The surface this nanobody covers is a stretch of β-strand on the target, together with the end of a helix, the loop that follows it and the start of the chain. It mixes hydrophobic side chains with charged ones and offers several backbone groups for hydrogen bonding. The target is a DUF5678 domain-containing protein from Paenibacillaceae. All the structures here are computed, so every effect on binding is a prediction rather than a measurement.

Target sequence: MSDLRWNEVQERFPNEWVVFEATKAYSKEGQRYIEEMTVIDVFEDSSKALKRYSELHQQAPHREYCFFHTSRPEVVARERYMGIRGPR

Starting nanobody: QVQLQESGGGLVQAGGSLRLSCTTSGFTSGILALSWFRQAPGEEREFVGRIILNPSSTRYADSVKGRFTISRDNAKNTFYLQMNSLKTEDTAVYYCAAFSRSTQQDYWGQGTQVTVSS

In silico complex, binder last:
């Protein structure tokens, strides 16, 4: 299975909400940095992305599922808010 | 055994219409997105449009917006590019590409020639 970096996701799905699993990530100074991910689903609508994220999280709460809008330049968040990131 | 096959290309007069098809097979976990690209001789490959599946959404290059439409036949594993109001500038080899959920990679068809005569 080939993992993607955020810039590759942005290139493939510009201006979309992407639901993904972080496959390589680290924490530094209260921030979570996601380096690699596997794309699960893509949506135009943030409400659909949230619903999909919630379903995944309910099934496997220990797995690192997130969704971000590809307009964001980086997938970095404060650890207590990881999982949801909208357009800037 | 992932395969994509384009069909429906040909010669058409400017102002005319063509419908291209892209038939897909072998995608075990499904397709996240299907895109159409085109390439004229001596030019770089150009994005034409993309359909993202479930729920469906489409977007198009500015050069084709309003003239081209992407659709899907859910029963047949087939995607379409309806091209209306064709211009000589639309002459190119058209490719479909599908992004696989399971492999996280794009897979490409072999292309179909569209030639628009004035």
């Amino acid at each position: 299975m080939s993992d993607l970096r955020w810039n590759e996701v942005q290139e493939r799905f510009p201006n979309e909400w992407v639901v993904f699993e972080a496959t390589k990530a680290y924490s530094k100074e209260g921030q979570r940095y996601i380096e690699e991910m596997t794309v699960i689903d893509v949506f135009e609508d943030s409400s659909k992305a949230l619903k999909r994220y919630s379903e995944l999280h309910q099934q496997a709460p220990h797995r690192e599922y997130c969704f971000f809008h590809t307009s964001r330049p980086e997938v970095v968040a404060r650890e207590r808010y990881m999982g949801i990131r909208g357009p800037r | 055994q992932v395969q994509l096959q384009e069909s429906g290309g040909g010669l058409v007069q400017a102002g005319g219409s063509l419908r291209l098809s892209c038939t897909t097979s072998g995608f075990t976990s499904g397709i996240l997105a299907l895109s159409w690209f085109r390439q004229a001789p001596g030019e770089e490959r150009e994005f034409v449009g993309r359909i993202i599946l479930n729920p469906s959404s489409t977007r198009y290059a500015d050069s084709v917006k309003g003239r081209f439409t992407i659709s899907r036949d859910n029963a047949k594993n087939t995607f379409y590019l309806q091209m209306n109001s064709l211009k000589t500038e639309d002459t190119a080899v058209y490719y479909c590409a599908a992004f696989s959920r399971s492999t996280q990679q794009d897979y490409w068809g072999q292309g179909t020639q569209v030639t628009v005569s004035s």

Residues are numbered sequentially along each chain, not by an antibody scheme. In the starting design, CDR3 places F99 against the target's L4, R12 and F13, while R101 and D106 form salt bridges with the target's D41 and R12, respectively. R101 and Q104 also hydrogen bond to the backbone of the target strand. From CDR1 and CDR2, L32, I52 and P55 rest along that strand, and R59 reaches the target loop at N15 and E16. Each mutant is made from the best design so far and compared with it.

R59K, in CDR2, has a neutral predicted effect. Like arginine, lysine hydrogen bonds to the backbone of the target's N15 and forms a salt bridge with E16. Either long, positively charged side chain seems able to serve this acidic spot, and the starting design stays in place.

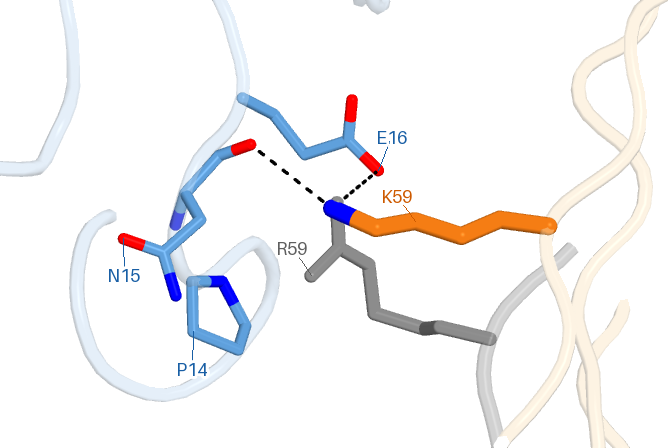
R59K is shown with the old side chain in gray, the new one in orange and the target's P14, N15 and E16 in blue. Here and below, any dashes link polar atoms that lie close in one sampled model; the text follows the consensus of the predictions, so the two can differ.

With T28I, in CDR1, the prediction is essentially unchanged. Neither side chain keeps a steady contact with the target. Elsewhere, the binder's L32 trades the target's V39 and I40 for D41, while its F47 and R50 pick up the target's P14 and F13, respectively. These gains and losses may cancel, and the substitution is not taken up here.

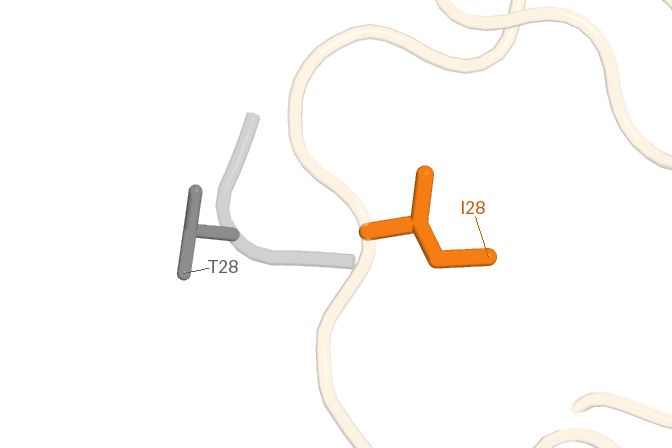
T28I is shown with the old binder laid onto the new pose and no target residue near enough to draw.

The predicted effect of I52R, in CDR2, is negative. Isoleucine sits against the target's V42, whereas the arginine mutant has no reliable modeled placement. A long, charged side chain is probably a poor replacement at this hydrophobic contact, although there are no new contacts to check that against. I52 stays.

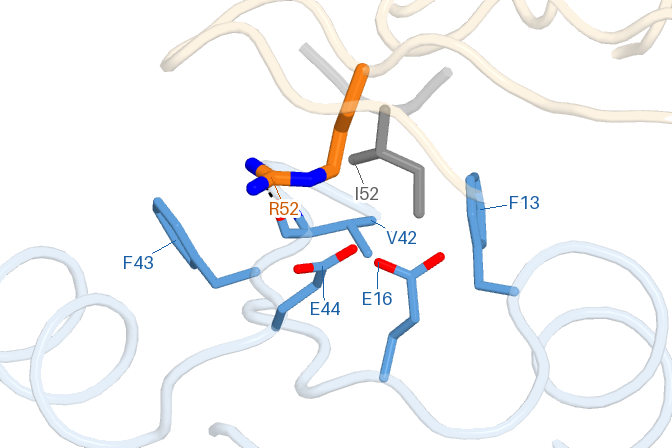
I52R appears with the target's F13, E16, V42, F43 and E44.

T103Q, in CDR3, makes no appreciable difference to predicted binding. Threonine only grazes the target's S2, and the longer glutamine only grazes M1 and S2. Exchanging polar side chains at the rim of the interface apparently adds little, so threonine is retained.

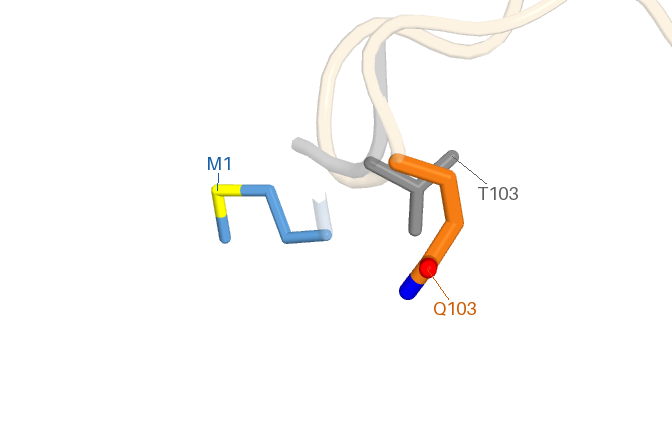
T103Q is drawn beside the target's M1.

For L53V, in CDR2, the predicted effect is positive. Neither leucine nor valine touches the target consistently, but the neighboring I52 gains a contact with the target's F13, while the binder's L32 loses one with the target's I40. The smaller, β-branched valine may help by changing how the loop sits, though the contacts do not establish a cause. The L53V mutant becomes the best design so far.

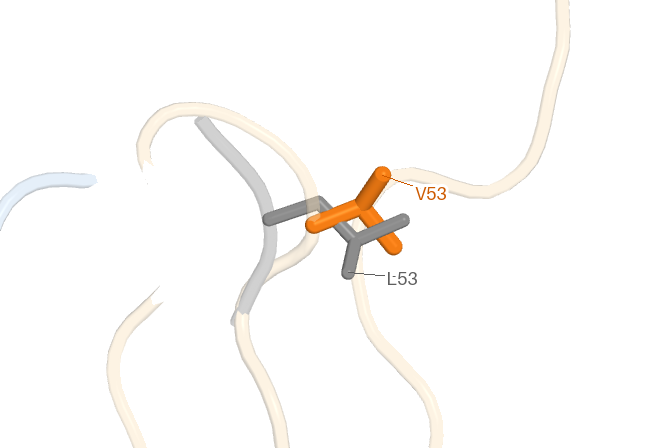
L53V is seen close up, with no target residue within drawing distance.

Q104L, in CDR3, has a strongly negative predicted effect. Glutamine lies against the target's S2, L4, T38 and V39 and hydrogen bonds to the V39 backbone. With leucine, the nanobody cannot be placed with confidence. Leucine has no polar side-chain group, so it plausibly gives up that bond without supplying enough packing in return, and it is discarded.

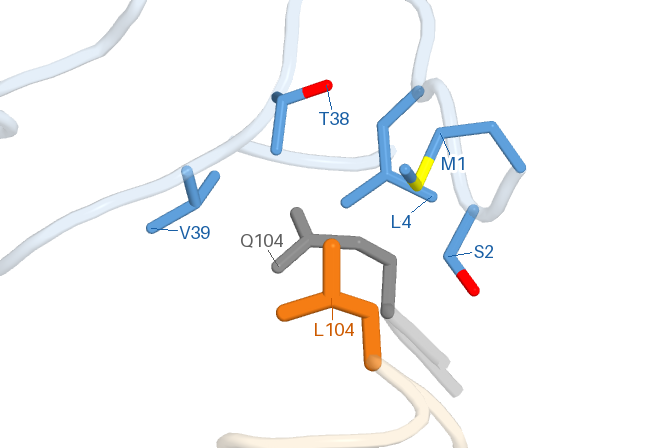
Q104L is shown among the target's M1, S2, L4, T38 and V39.

Q104Y puts tyrosine at the same position, and the predicted effect is again strongly negative. No dependable binding geometry replaces the one in which glutamine bonds to the target's V39. Tyrosine can form hydrogen bonds, but its hydroxyl sits at the far end of a rigid ring, probably in the wrong place to imitate the amide. Glutamine is kept.

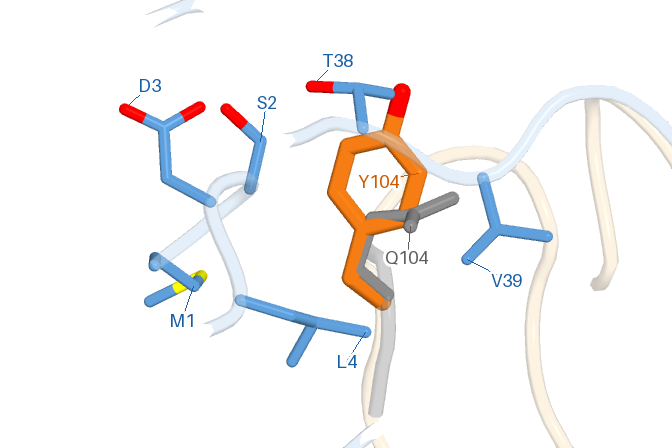
The Q104Y mutant is laid onto the earlier design's pose, with the target's M1, S2, D3, L4, T38 and V39.

R50D reverses a charge in CDR2, with a neutral predicted effect. In the best design so far, arginine contacts the target's F13 and forms a salt bridge with E16, whereas aspartate merely brushes the target's R12. The binder's R59 also loses its backbone hydrogen bond to the target's N15 and its packing against E16. New contacts, from the binder's L32 to the target's I40 and from R59 to the target's P14, may compensate. R50 stays, although its salt bridge appears dispensable.

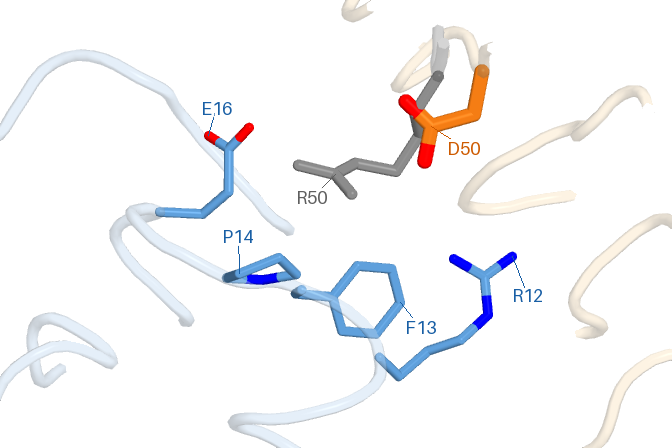
R50D appears alongside the target's R12, F13, P14 and E16.

In CDR3, F99P produces a large negative effect on predicted binding. The phenylalanine ring nestles against the target's L4, R12 and F13, and the proline mutant yields no trustworthy model of the complex. Proline has much less reach and also constrains the backbone, so lost packing, a distorted loop or both could be responsible. The substitution is dropped.

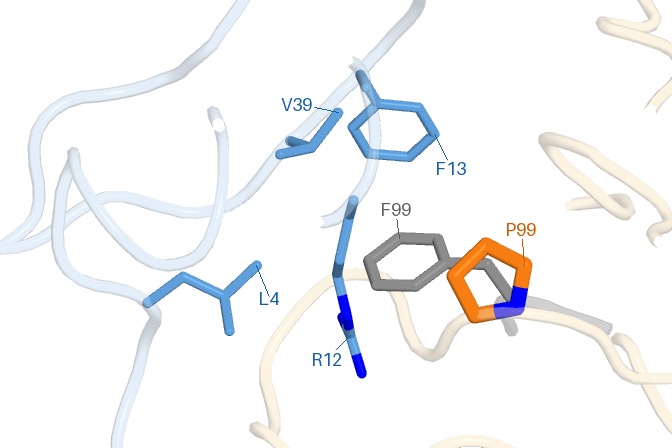
F99P is shown with the target's L4, R12, F13 and V39.

P55D, in CDR2, comes out positive in the prediction. Proline leans on the target's F43, while aspartate hydrogen bonds to the backbone of the target's E44 and lies against K48. A carboxylate plausibly suits this spot because it can accept a backbone hydrogen bond with a positive charge nearby.

The surroundings adjust too. The binder's N54 gains a hydrogen bond to the target's D41, its L32 regains the target's I40, and its I52 exchanges the target's F13 for E16. The best design so far is now L53V+P55D.

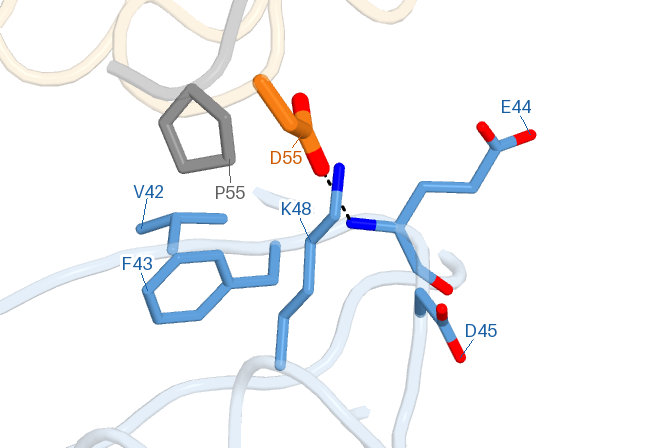
P55D is drawn with the target's V42, F43, E44, D45 and K48.

I52V trims a CDR2 side chain by one carbon, and its predicted effect is strongly negative. Isoleucine touches the target's E16 and V42, but valine reaches only V42. Taken with I52R, this suggests a need for both hydrophobic character and sufficient length, though the contact change is modest for so large a penalty. Isoleucine remains.

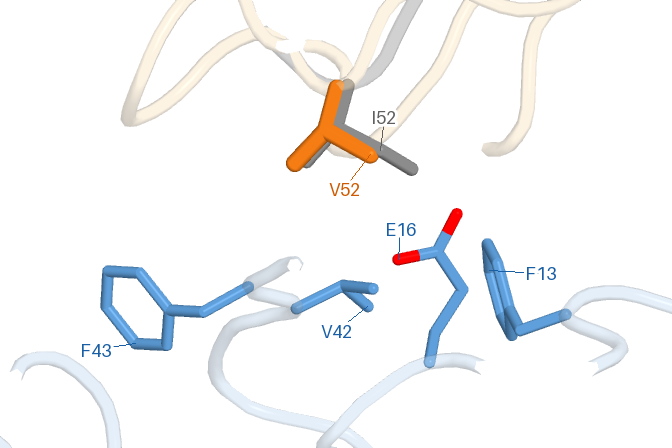
I52V appears with the target's F13, E16, V42 and F43.

The prediction for S102P, in CDR3, is strongly negative. Serine makes no lasting contact with the target, and proline just skims the target's M1. The losses appear elsewhere, as the binder's L32, I52 and N54 stop packing against the target's I40, E16 and D41, respectively. Proline may force a CDR3 shape that disturbs how the other loops meet the target, so serine is kept.

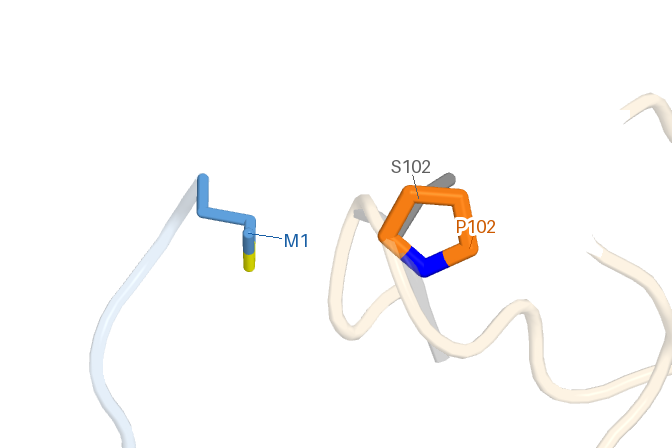
S102P is shown next to the target's M1.

Q104W, in CDR3, is neutral for predicted binding. Tryptophan gives up glutamine's hydrogen bond to the target's V39 backbone and its contact with T38, but keeps the target's L4 and V39 and extends to V9 and F13. The binder's L32 moves from the target's V39 and I40 to F13 and V42, its I52 also picks up F13, and its R59 loses the bond to the target's N15.

The broad indole ring may bury enough hydrophobic surface to pay for the missing hydrogen bond, which leucine and tyrosine apparently cannot do. With no net gain, the design keeps Q104.

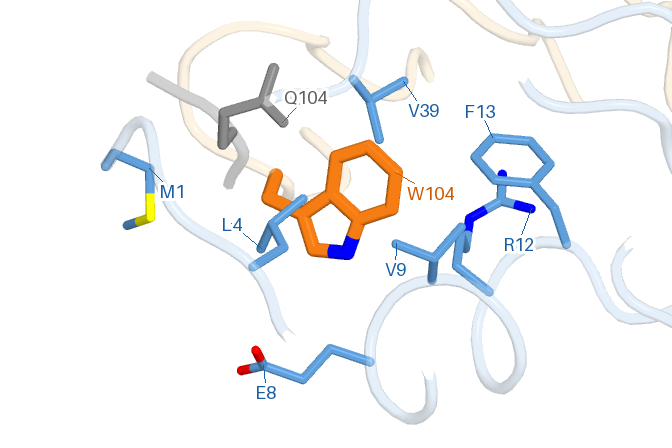
Q104W is drawn among the target's M1, L4, E8, V9, R12, F13 and V39.

T28I, now made in the L53V+P55D background, has a positive predicted effect. This CDR1 position still has no steady partner on the target. The binder's L32 switches from the target's V39 and I40 to D41, and its I52 loses the target's E16. Meanwhile the target's P14 gains packing from the binder's F47 and a backbone hydrogen bond from R59.

The benefit looks indirect, and the contacts do not fully explain it. Since the same substitution is neutral in the starting design, its value seems to depend on the rest of the sequence. T28I+L53V+P55D becomes the best design so far.

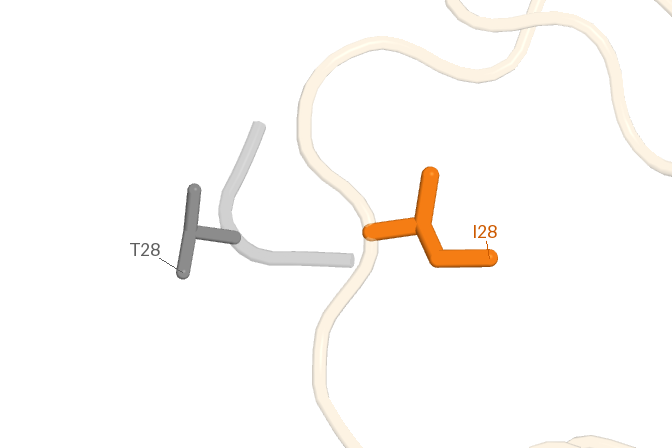
T28I is shown with the old binder overlaid on the new pose, where no target residue is close enough to appear.

With F99M, in CDR3, the predicted effect is strongly negative. Phenylalanine contacts the target's L4, R12, F13 and V39, while methionine scarcely reaches R12, and the nanobody shifts on the target. The binder's R101 loses its packing against the target's I40 and its salt bridge to D41, and its Q104 loses the target's T38.

New contacts from the binder's L32 to the target's F13 and V42, and a backbone hydrogen bond from its S100 to the target's R12, evidently do not make up the difference. A flexible hydrophobic chain seems unable to seat CDR3 as the flat ring does, and F99 stays.

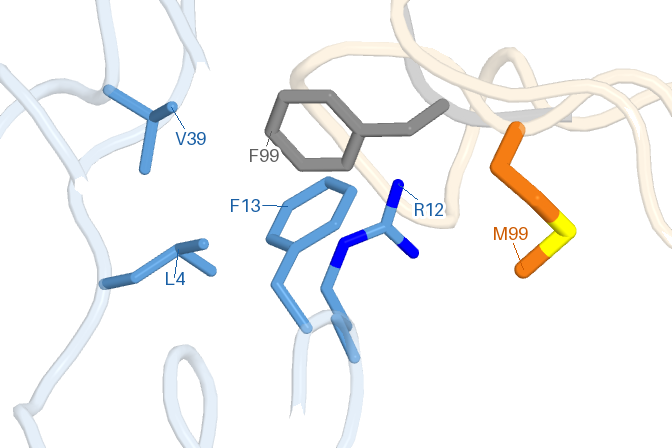
F99M appears with the target's L4, R12, F13 and V39.

L32M, in CDR1, leaves predicted binding about where it is. Leucine rests on the target's D41, and methionine keeps that contact while adding the target's F13 and V42. Position 32 changes partners readily across these mutants, which suggests an adaptable contact where extra reach is worth little. Leucine is retained.

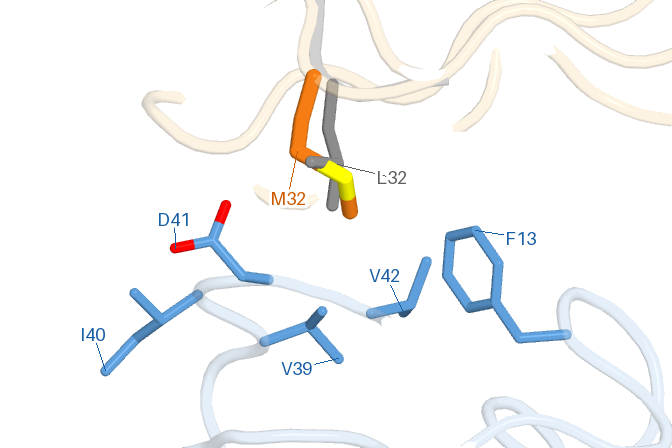
L32M is shown with the target's F13, V39, I40, D41 and V42.

Q104F, in CDR3, carries a large negative predicted effect. Glutamine contacts the target's M1, T38 and V39 and bonds to the V39 backbone, but phenylalanine makes only glancing contact with M1. The binder's F99 also loses the target's L4 and V39, and its L32 moves from the target's D41 to F13. Unlike tryptophan, this ring seems to forfeit the hydrogen bond without finding replacement packing, and it is not kept.

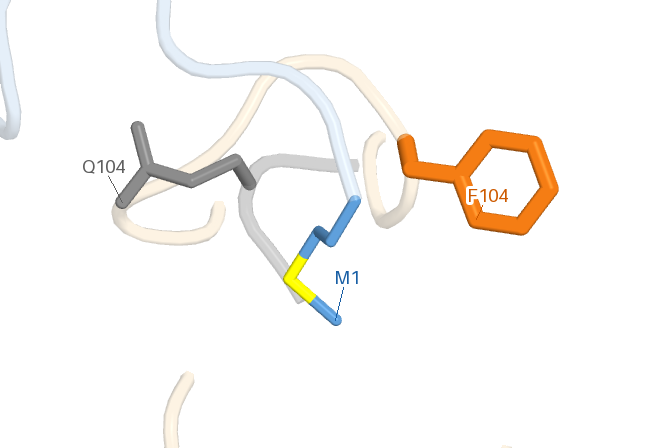
Q104F is drawn near the target's M1, with the old binder laid onto the new pose.

The best design overall is T28I+L53V+P55D. Its predicted binding is far better than that of the starting nanobody, and its interface is modeled with confidence.

Final sequence: QVQLQESGGGLVQAGGSLRLSCTTSGFISGILALSWFRQAPGEEREFVGRIIVNDSSTRYADSVKGRFTISRDNAKNTFYLQMNSLKTEDTAVYYCAAFSRSTQQDYWGQGTQVTVSS

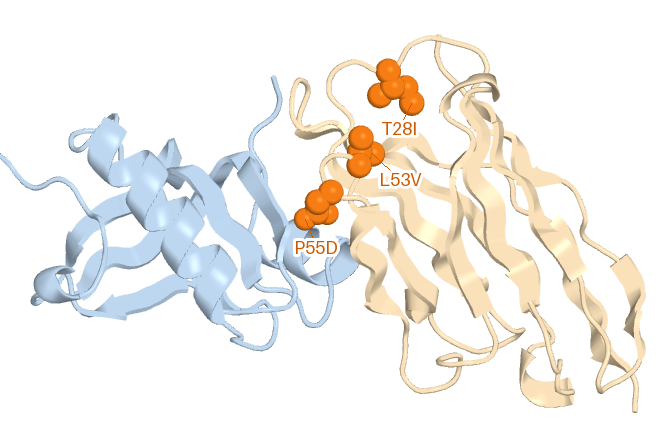
The whole final complex shows the target in pale blue and the binder in pale orange, with the side chains changed by T28I+L53V+P55D as orange spheres.

Against this target, the predictions favor an interface built around CDR3. Position 99 does best with phenylalanine's ring against the target's L4, R12, F13 and V39. Position 104 suits a glutamine that bonds to the target's V39 backbone, with tryptophan a comparable alternative that appears to rely on packing. R101 and D106 pair with the target's D41 and R12, although no mutant tests either. The binder's S35 and F37 also engage the target's R12, and its F47 covers the target's P14.

In CDR2, the predictions favor isoleucine at 52, valine at 53 and aspartate at 55, even though none of these is among the steady contacts of the final model. Arginine or lysine at 59 can meet the target's E16, and position 50 tolerates a charge reversal. In CDR1, position 32 accepts leucine or methionine, and isoleucine at 28 is favored once V53 and D55 are present. The choices predicted to weaken binding, and so the ones to avoid, are proline at 99 or 102, methionine at 99, valine or arginine at 52, and leucine, phenylalanine or tyrosine at 104.